# Side-chain chemistry at a nanobody interface with ribonuclease P protein

An exposed patch of aromatic and aliphatic side chains, bordered by polar and basic groups, poses a double problem: a binder must cover the nonpolar surface while compensating for the water it displaces from the rim. The protein component of ribonuclease P from *Listeria monocytogenes* serovar 1/2a presented such a site to a nanobody (VHH).

Target sequence: MKKKYRIKKNDDFQKVFRRGKSFANRQFVVYTLKQEGSNHFRIGLSVSKKIGNAVCRNRIKRYIRQSFHELESQINPENEYIIIARKPAANMDFHEVKKSLIHVLKVGRVLKQKPNNSK

Starting nanobody: EVQLVESGGGLVQPGRSLTLSCAASGFISDGAIRGWYRQAPGKQRELVAAILEDLIGYADSVKGRFTISRDNAKNSIYLQMNSLRPEDTALYYCAAKKLLGSGRTYWGQGTQVTVSS

Modelled complex:
Amino acid sequence: MKKKYRIKKNDDFQKVFRRGKSFANRQFVVYTLKQEGSNHFRIGLSVSKKIGNAVCRNRIKRYIRQSFHELESQINPENEYIIIARKPAANMDFHEVKKSLIHVLKVGRVLKQKPNNSK
Amino acid sequence: EVQLVESGGGLVQPGRSLTLSCAASGFISDGAIRGWYRQAPGKQRELVAAILEDLIGYADSVKGRFTISRDNAKNSIYLQMNSLRPEDTALYYCAAKKLLGSGRTYWGQGTQVTVSS
């Protein structure tokens, strides 16, 4: 994922804490903040050391980044997202991660409508 | 519900250090943003530091002097305040974001920090 899709740590994190919305499922917590006028979303990732070693954590980060890349056309470009992987995500493969992210993004109403055959 | 209790405030001389603690009663998810705010007399409450797993943010006025940390086993966060200045004088509040809904914030009662010679 290109650097322009990554949250700059300090300013945006503080804004999310002050004004962000949050939603979750069993595997992920998501915070969102609207960035009016942006033509692309940005994401920040946090994967707890409780999930596993560095290899495991980096694998989960890759799956999240790739999932957002594949969902790009369905994701509101005027939002920033902080994605926190919870312990139940530790042993998930890419398909399971993407499915769970689609679910949690729908919970938060930040995912555009998909065709019925995508369920 | 969650209750937050701050401690560690006091009167100190400029250049000295203090450590604030905030213990939570009740469940706070590891995925919840936690932080410290402060309010000086006659001023608006301002964010000082926030922590979410490995993501940490500081207000510019405290960057390099203050350090936020957490101890999940004690359900607590801390604020190490070094090189204190008179302008750091304020009532310091612990805060935690609620995970569901609009992101409402739980607040502590506050602990006073006074920096004067």

Residues were numbered sequentially along each chain, not by an antibody convention. All structures and outcomes were computed, with no affinity measurements behind them.

The target's helical Phe13 and Phe17 and its strand residues Val29, Tyr31, Ile82 and Ile84 formed the patch, while its Asn10, Gln14, Ser22, Ser46, Lys50 and Arg86 contributed to the rim. Each mutant was made from, and compared with, the best design at that point, termed the baseline.

## The binding loops across the target's helix and sheet

Mutant 1 changed alanine 32 to aspartate in CDR1, glycine 57 to serine in CDR2 and leucine 99 to tyrosine in CDR3. Ala32 had grazed target Tyr31, and Gly57 target Asn10, Phe13 and Gln14. Leu99 had rested against target Val29, with a backbone hydrogen bond to target Ser22.

The calculation strongly favored this mutant, which became the baseline. Ser57 hydrogen-bonded to target Asn10 and Gln14 and lay against Phe13. Tyr99 kept the backbone bond, covered target Ala24, Val29 and Tyr31, and hydrogen-bonded to Arg86. Asp32 remained peripheral, and binder Ile33 and Lys97 lost hydrogen bonds. Added packing and polar pairing at 57 and 99 probably explained the gain, although no mutation was isolated.

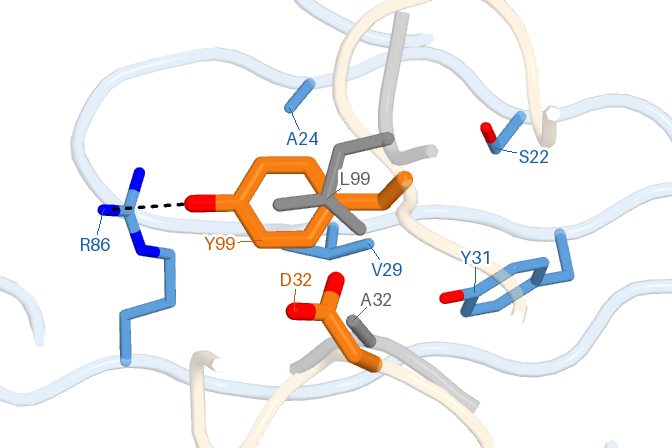
Leucine 99 to tyrosine and alanine 32 to aspartate near target Ser22, Val29, Tyr31 and Arg86, with old side chains gray, new ones orange and target residues blue. Each close-up shows one of several predicted models, with close polar atoms joined by dashes; the text goes by what most predictions agree on, which may be fewer bonds.

Mutant 2 changed aspartate 30 to tyrosine and glycine 31 to tryptophan in CDR1, and alanine 50 to tryptophan in CDR2. Asp30 had formed a salt bridge with target Lys50 and a hydrogen bond with target Ser48. The Gly31 backbone had bonded to target Tyr31, and binder Ala50 had contacted target Phe13 and Phe17. A large reduction in affinity was expected. No reliable binding geometry emerged, possibly because the rings overfilled close-fitting positions while a complementary charge was removed.

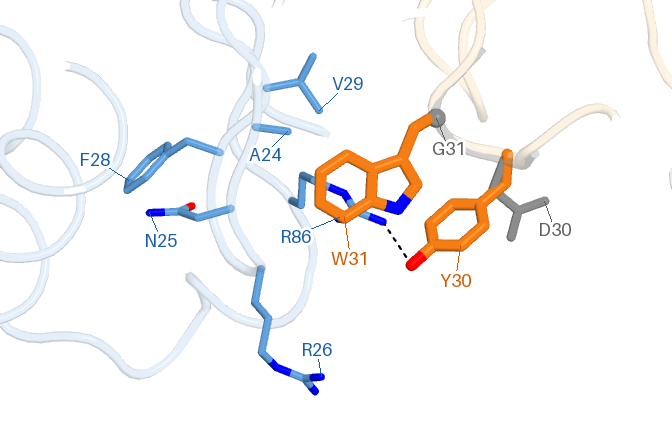
Glycine 31 to tryptophan and aspartate 30 to tyrosine, with the old binder overlaid on the new pose near target Ala24, Arg26, Phe28 and Arg86.

Mutant 3 changed only isoleucine 56 to tyrosine, at a CDR2 position that had brushed target Asn10 and Phe13. It was slightly favored by the calculation and was carried forward. Tyr56 made equally marginal contact. Elsewhere, binder Leu47 reached target Arg18, while some packing on target Phe13 and a backbone bond to Gln14 disappeared. The contacts did not explain the improvement.

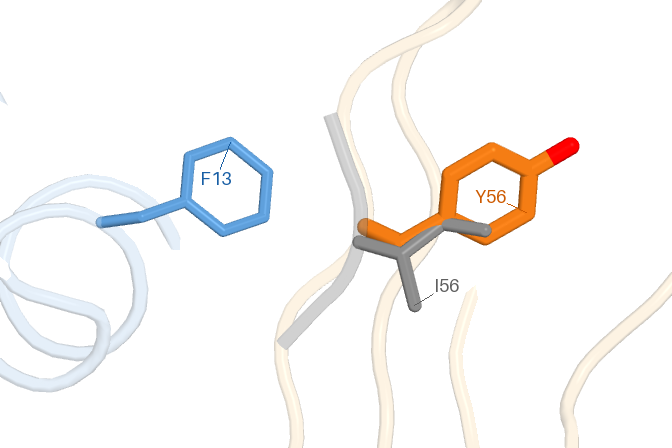
Isoleucine 56 to tyrosine beside target Phe13.

## The aromatic patch and its borders

Mutant 4 combined isoleucine 33 to proline in CDR1 with serine 57 to glycine. Ile33 had lain against target Phe17 and Tyr31, while Ser57 had bonded to target Asn10 and contacted Phe13. The pair was strongly disfavored by the calculation, and the binder could not be placed with confidence. Because the starting design had accommodated Gly57, proline's constrained backbone and missing amide hydrogen were plausible causes, alongside loss of the serine hydroxyl.

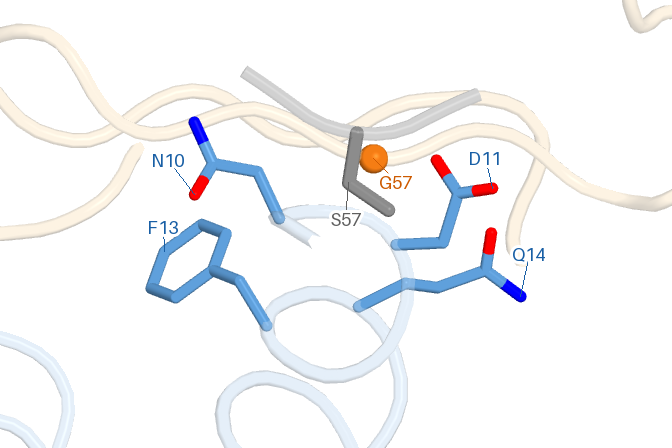
Serine 57 to glycine near target Asn10, Asp11, Phe13 and Gln14.

Mutant 5 changed isoleucine 33 to leucine and, in CDR2, glutamate 53 to asparagine and tyrosine 56 to valine. Ile33 had covered target Phe17 and Tyr31. Glu53 had only skimmed target Ser46, Ser48 and Ile84, and Tyr56 target Asn10 and Phe13. Expected affinity was essentially unchanged, and the baseline was retained. Leu33 preserved the packing and added a backbone bond to target Tyr31, while Asn53 bonded to target Ser46 and contacted Ile84. Binder Leu55 lost its packing on target Phe13, perhaps offsetting these additions.

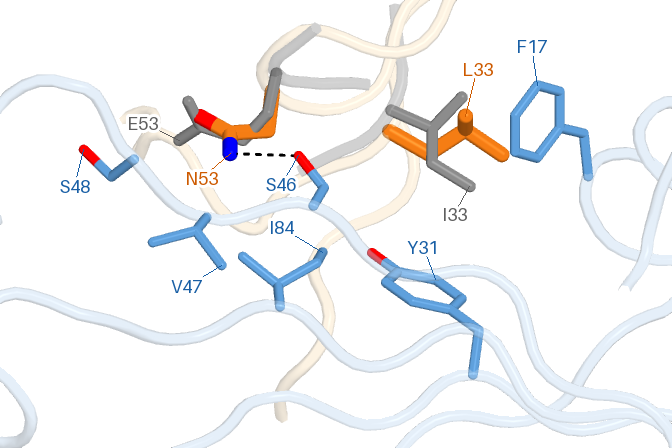
Glutamate 53 to asparagine and isoleucine 33 to leucine with target Phe17, Tyr31, Ser46 and Ile84.

Mutant 6 changed isoleucine 33 to valine, serine 57 to alanine and tyrosine 99 to phenylalanine. Ile33 had contacted target Phe17 and Tyr31, Ser57 had bonded to target Asn10, and Tyr99 to target Ser22 and Arg86. Together the mutations were expected to reduce affinity greatly. Each new residue still packed against the target, but those hydrogen bonds vanished, as did the bond from binder Gly31 to target Tyr31. Nonpolar contact apparently failed to replace the polar pairing, though the loss could not be assigned to one mutation.

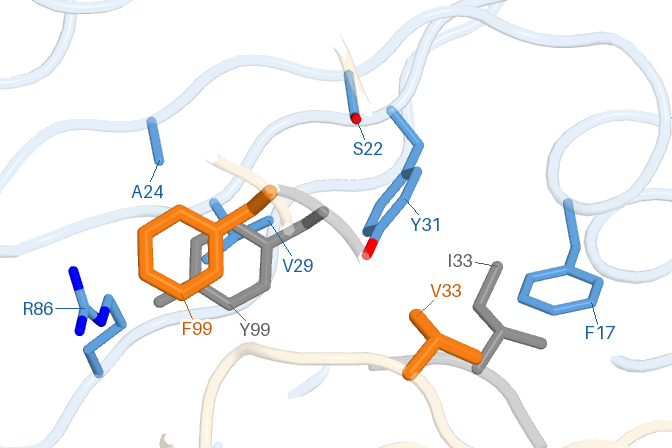
Tyrosine 99 to phenylalanine and isoleucine 33 to valine with target Phe17, Val29, Tyr31 and Arg86.

Mutant 7 paired glycine 35 to tyrosine in CDR1 with leucine 52 to tryptophan in CDR2. Gly35 had scarcely reached target Phe17, whereas Leu52 had nestled against target Phe13, Tyr31 and Ile84. The calculation heavily disfavored the result. The modelled arrangement was too uncertain to assign contacts, but the center of the interface may have lacked room for the rings.

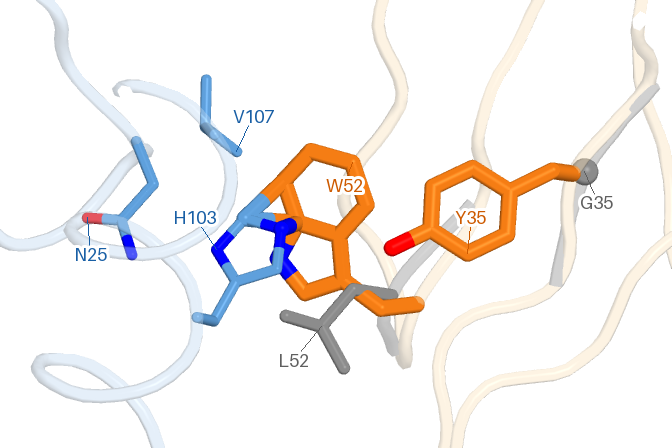
Leucine 52 to tryptophan and glycine 35 to tyrosine, with the old binder overlaid on the new pose near target Asn25, His103 and Val107.

Mutant 8 changed serine 57 to histidine and tyrosine 99 to asparagine. Ser57 had engaged target Asn10 and Phe13, and Tyr99 had spanned the target's sheet to Arg86. Affinity was expected to fall sharply. His57 bonded to target Gln14 instead of Asn10. Asn99 retained target Ser22, Val29 and Tyr31 but lost Ala24 and Arg86, and the salt bridge from binder Asp30 also broke. Reduced sheet coverage and added bulk beside the helix could both have contributed.

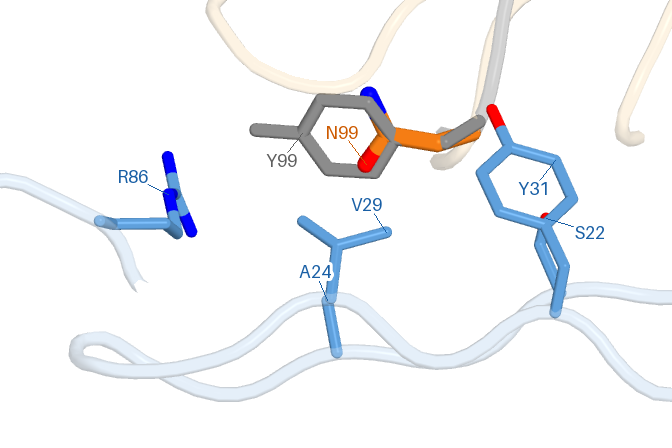
Tyrosine 99 to asparagine with target Ser22, Ala24, Val29, Tyr31 and Arg86.

## CDR2 and the target helix

Mutant 9 changed leucine 52 to isoleucine, glutamate 53 to glycine and serine 57 to alanine. Leu52 had contacted target Phe13, Tyr31 and Ile84, Glu53 had sat loosely near target Ser46, and Ser57 had bonded to target Asn10. The calculation showed no clear preference, so the baseline stood. Ile52 exchanged target Phe13 for Phe17, Gly53 stayed marginal, and Ala57 lay against target Phe13, Gln14 and Phe17. Binder Asp30 traded its salt bridge for a bond to target Ser48. The serine hydroxyl thus seemed dispensable in this combination, perhaps because repacking compensated.

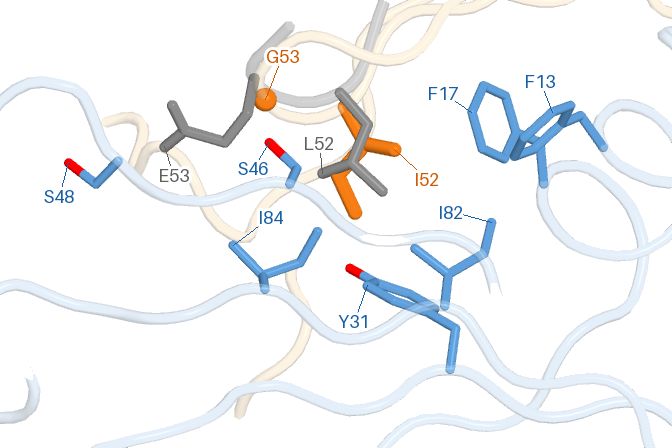
Leucine 52 to isoleucine and glutamate 53 to glycine with target Phe13, Phe17, Tyr31, Ser46 and Ile84.

Mutant 10 changed isoleucine 33 to tyrosine and serine 57 to tyrosine. The former had touched target Phe17 and Tyr31, the latter target Asn10 and Phe13. This combination was strongly disfavored by the calculation. Tyr33 kept the packing and added a backbone bond to target Tyr31. Tyr57 contacted target Asn10, Phe13 and Phe17 without hydrogen bonding, while binder Ala50 lost target Phe17 and binder Asp54 lost its bond to target Ser46. The larger rings may have displaced neighboring contacts.

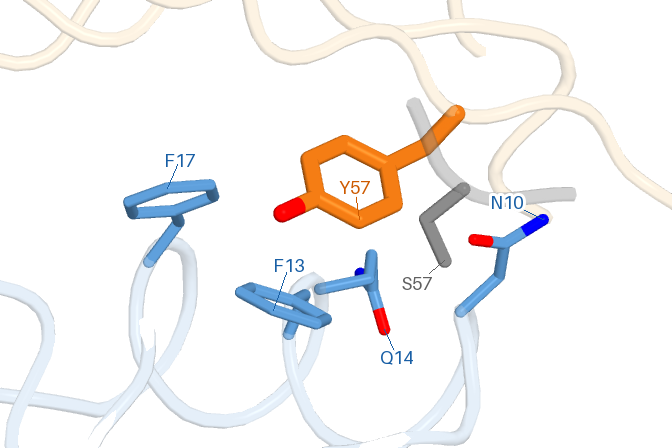
Serine 57 to tyrosine with target Asn10, Phe13, Gln14 and Phe17.

Mutant 11 changed serine 57 to arginine alone, replacing the hydrogen-bond partner of target Asn10. It was expected to reduce affinity greatly, and no dependable pose was found. Together with the histidine and tyrosine mutants, this suggested limited space against the helix, although charge may also have mattered.

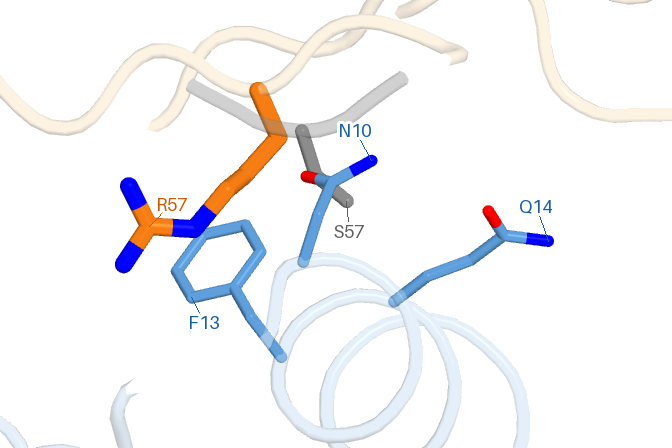
Serine 57 to arginine with target Asn10, Phe13 and Gln14.

## The polar rim

Mutant 12 changed aspartate 54 to threonine in CDR2 and leucine 100 to glycine in CDR3. Asp54 had bonded to target Ser46, whereas Leu100 had lacked a consistent partner. The pair was expected to enhance affinity slightly and became the baseline. Thr54 engaged target Ser46 through both backbone and side chain and rested on Ser48, and binder Glu53 also bonded to Ser46. Gly100 took over the backbone bond to target Ser22 from binder Tyr99. Fuller polar pairing, a more flexible CDR3, or both could have been responsible.

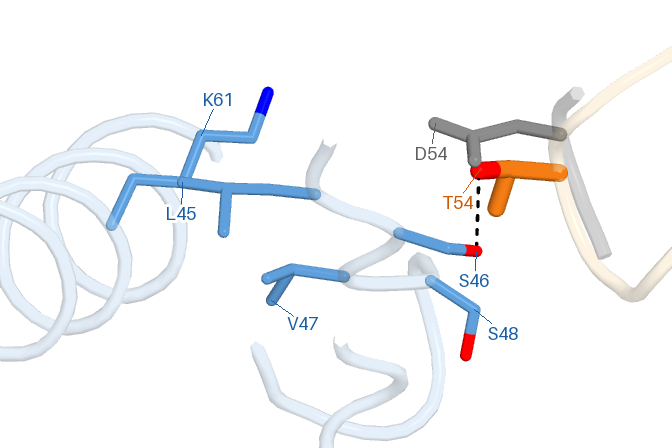
Aspartate 54 to threonine with target Leu45, Ser46, Val47 and Ser48.

Mutant 13 changed tyrosine 56 to threonine, where the ring had grazed target Phe13. It was neither favored nor disfavored by the calculation, and tyrosine was kept. Thr56 made no persistent target contact, consistent with a peripheral position, although neighboring CDR2 contacts shifted.

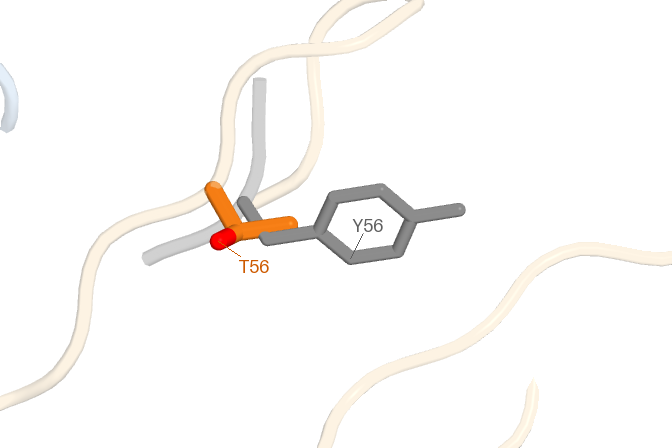
Tyrosine 56 to threonine, with no target residue near enough to be drawn.

Mutant 14 changed threonine 105 to leucine in CDR3, where threonine had lightly touched target Phe17. Expected affinity stayed about level, and the mutation was not adopted. Leu105 packed against target Phe17 and Arg18, but binder Arg45 came close to that same arginine. Charge repulsion may have cancelled the added packing.

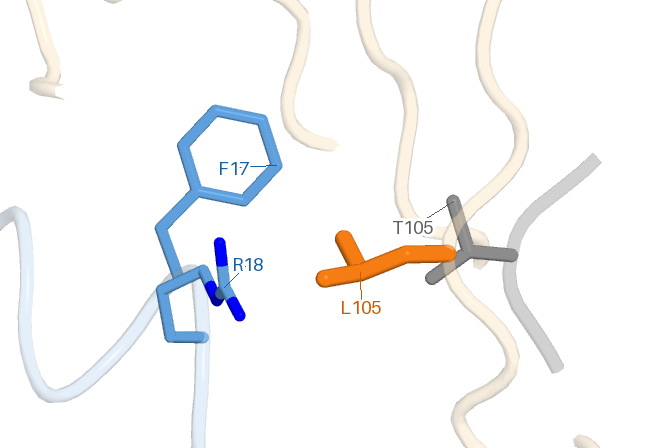
Threonine 105 to leucine with target Phe17 and Arg18.

## The whole interface

Mutant 12 was the best design overall, and the calculation strongly favored it over the start. It carried Asp32, Ser57 and Tyr99 from mutant 1, Tyr56 from mutant 3, and its own Thr54 and Gly100. Its interface was predicted with confidence.

Final nanobody: EVQLVESGGGLVQPGRSLTLSCAASGFISDGDIRGWYRQAPGKQRELVAAILETLYSYADSVKGRFTISRDNAKNSIYLQMNSLRPEDTALYYCAAKKYGGSGRTYWGQGTQVTVSS

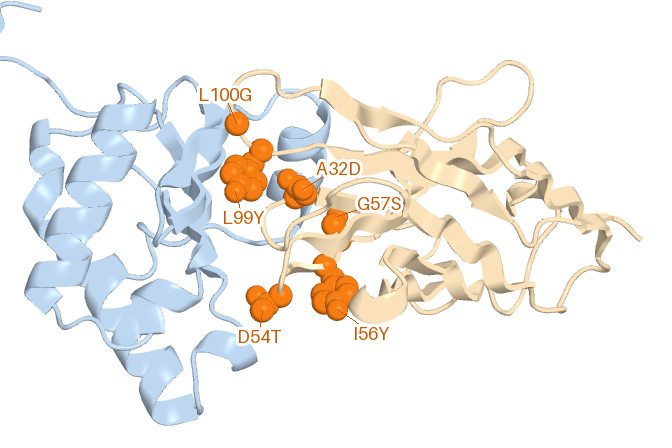
The final complex, with the target pale blue, the binder pale orange and side chains differing from the start as orange spheres.

The predictions favored covering the target's Phe13, Phe17 and Tyr31 with modest aliphatic side chains at binder positions 33, 50, 52 and 55, supported by Lys97 and framework Tyr37 and Leu47. At binder position 99 they favored tyrosine, whose ring could cover the sheet while it hydrogen-bonded to target Arg86. At 57 they favored a small residue. Size appeared more important there than hydrogen bonding, since alanine was tolerated in one combination and the final Ser57 retained only its packing on target Phe13.

Around the rim, the preferred design paired binder Asp30 with target Lys50, binder Glu53 and Thr54 with target Ser46, and the backbones of binder Gly31 and Gly100 with target Tyr31 and Ser22, respectively. Binder positions 53, 56 and 105 tolerated the substitutions tried, and extra contacts did not necessarily raise predicted affinity. The predictions argued most directly against arginine at 57. On the evidence of combined mutations only, they also argued against proline at 33, replacement of Tyr99, and aromatic rings at 30, 31, 33, 35, 50, 52 or 57.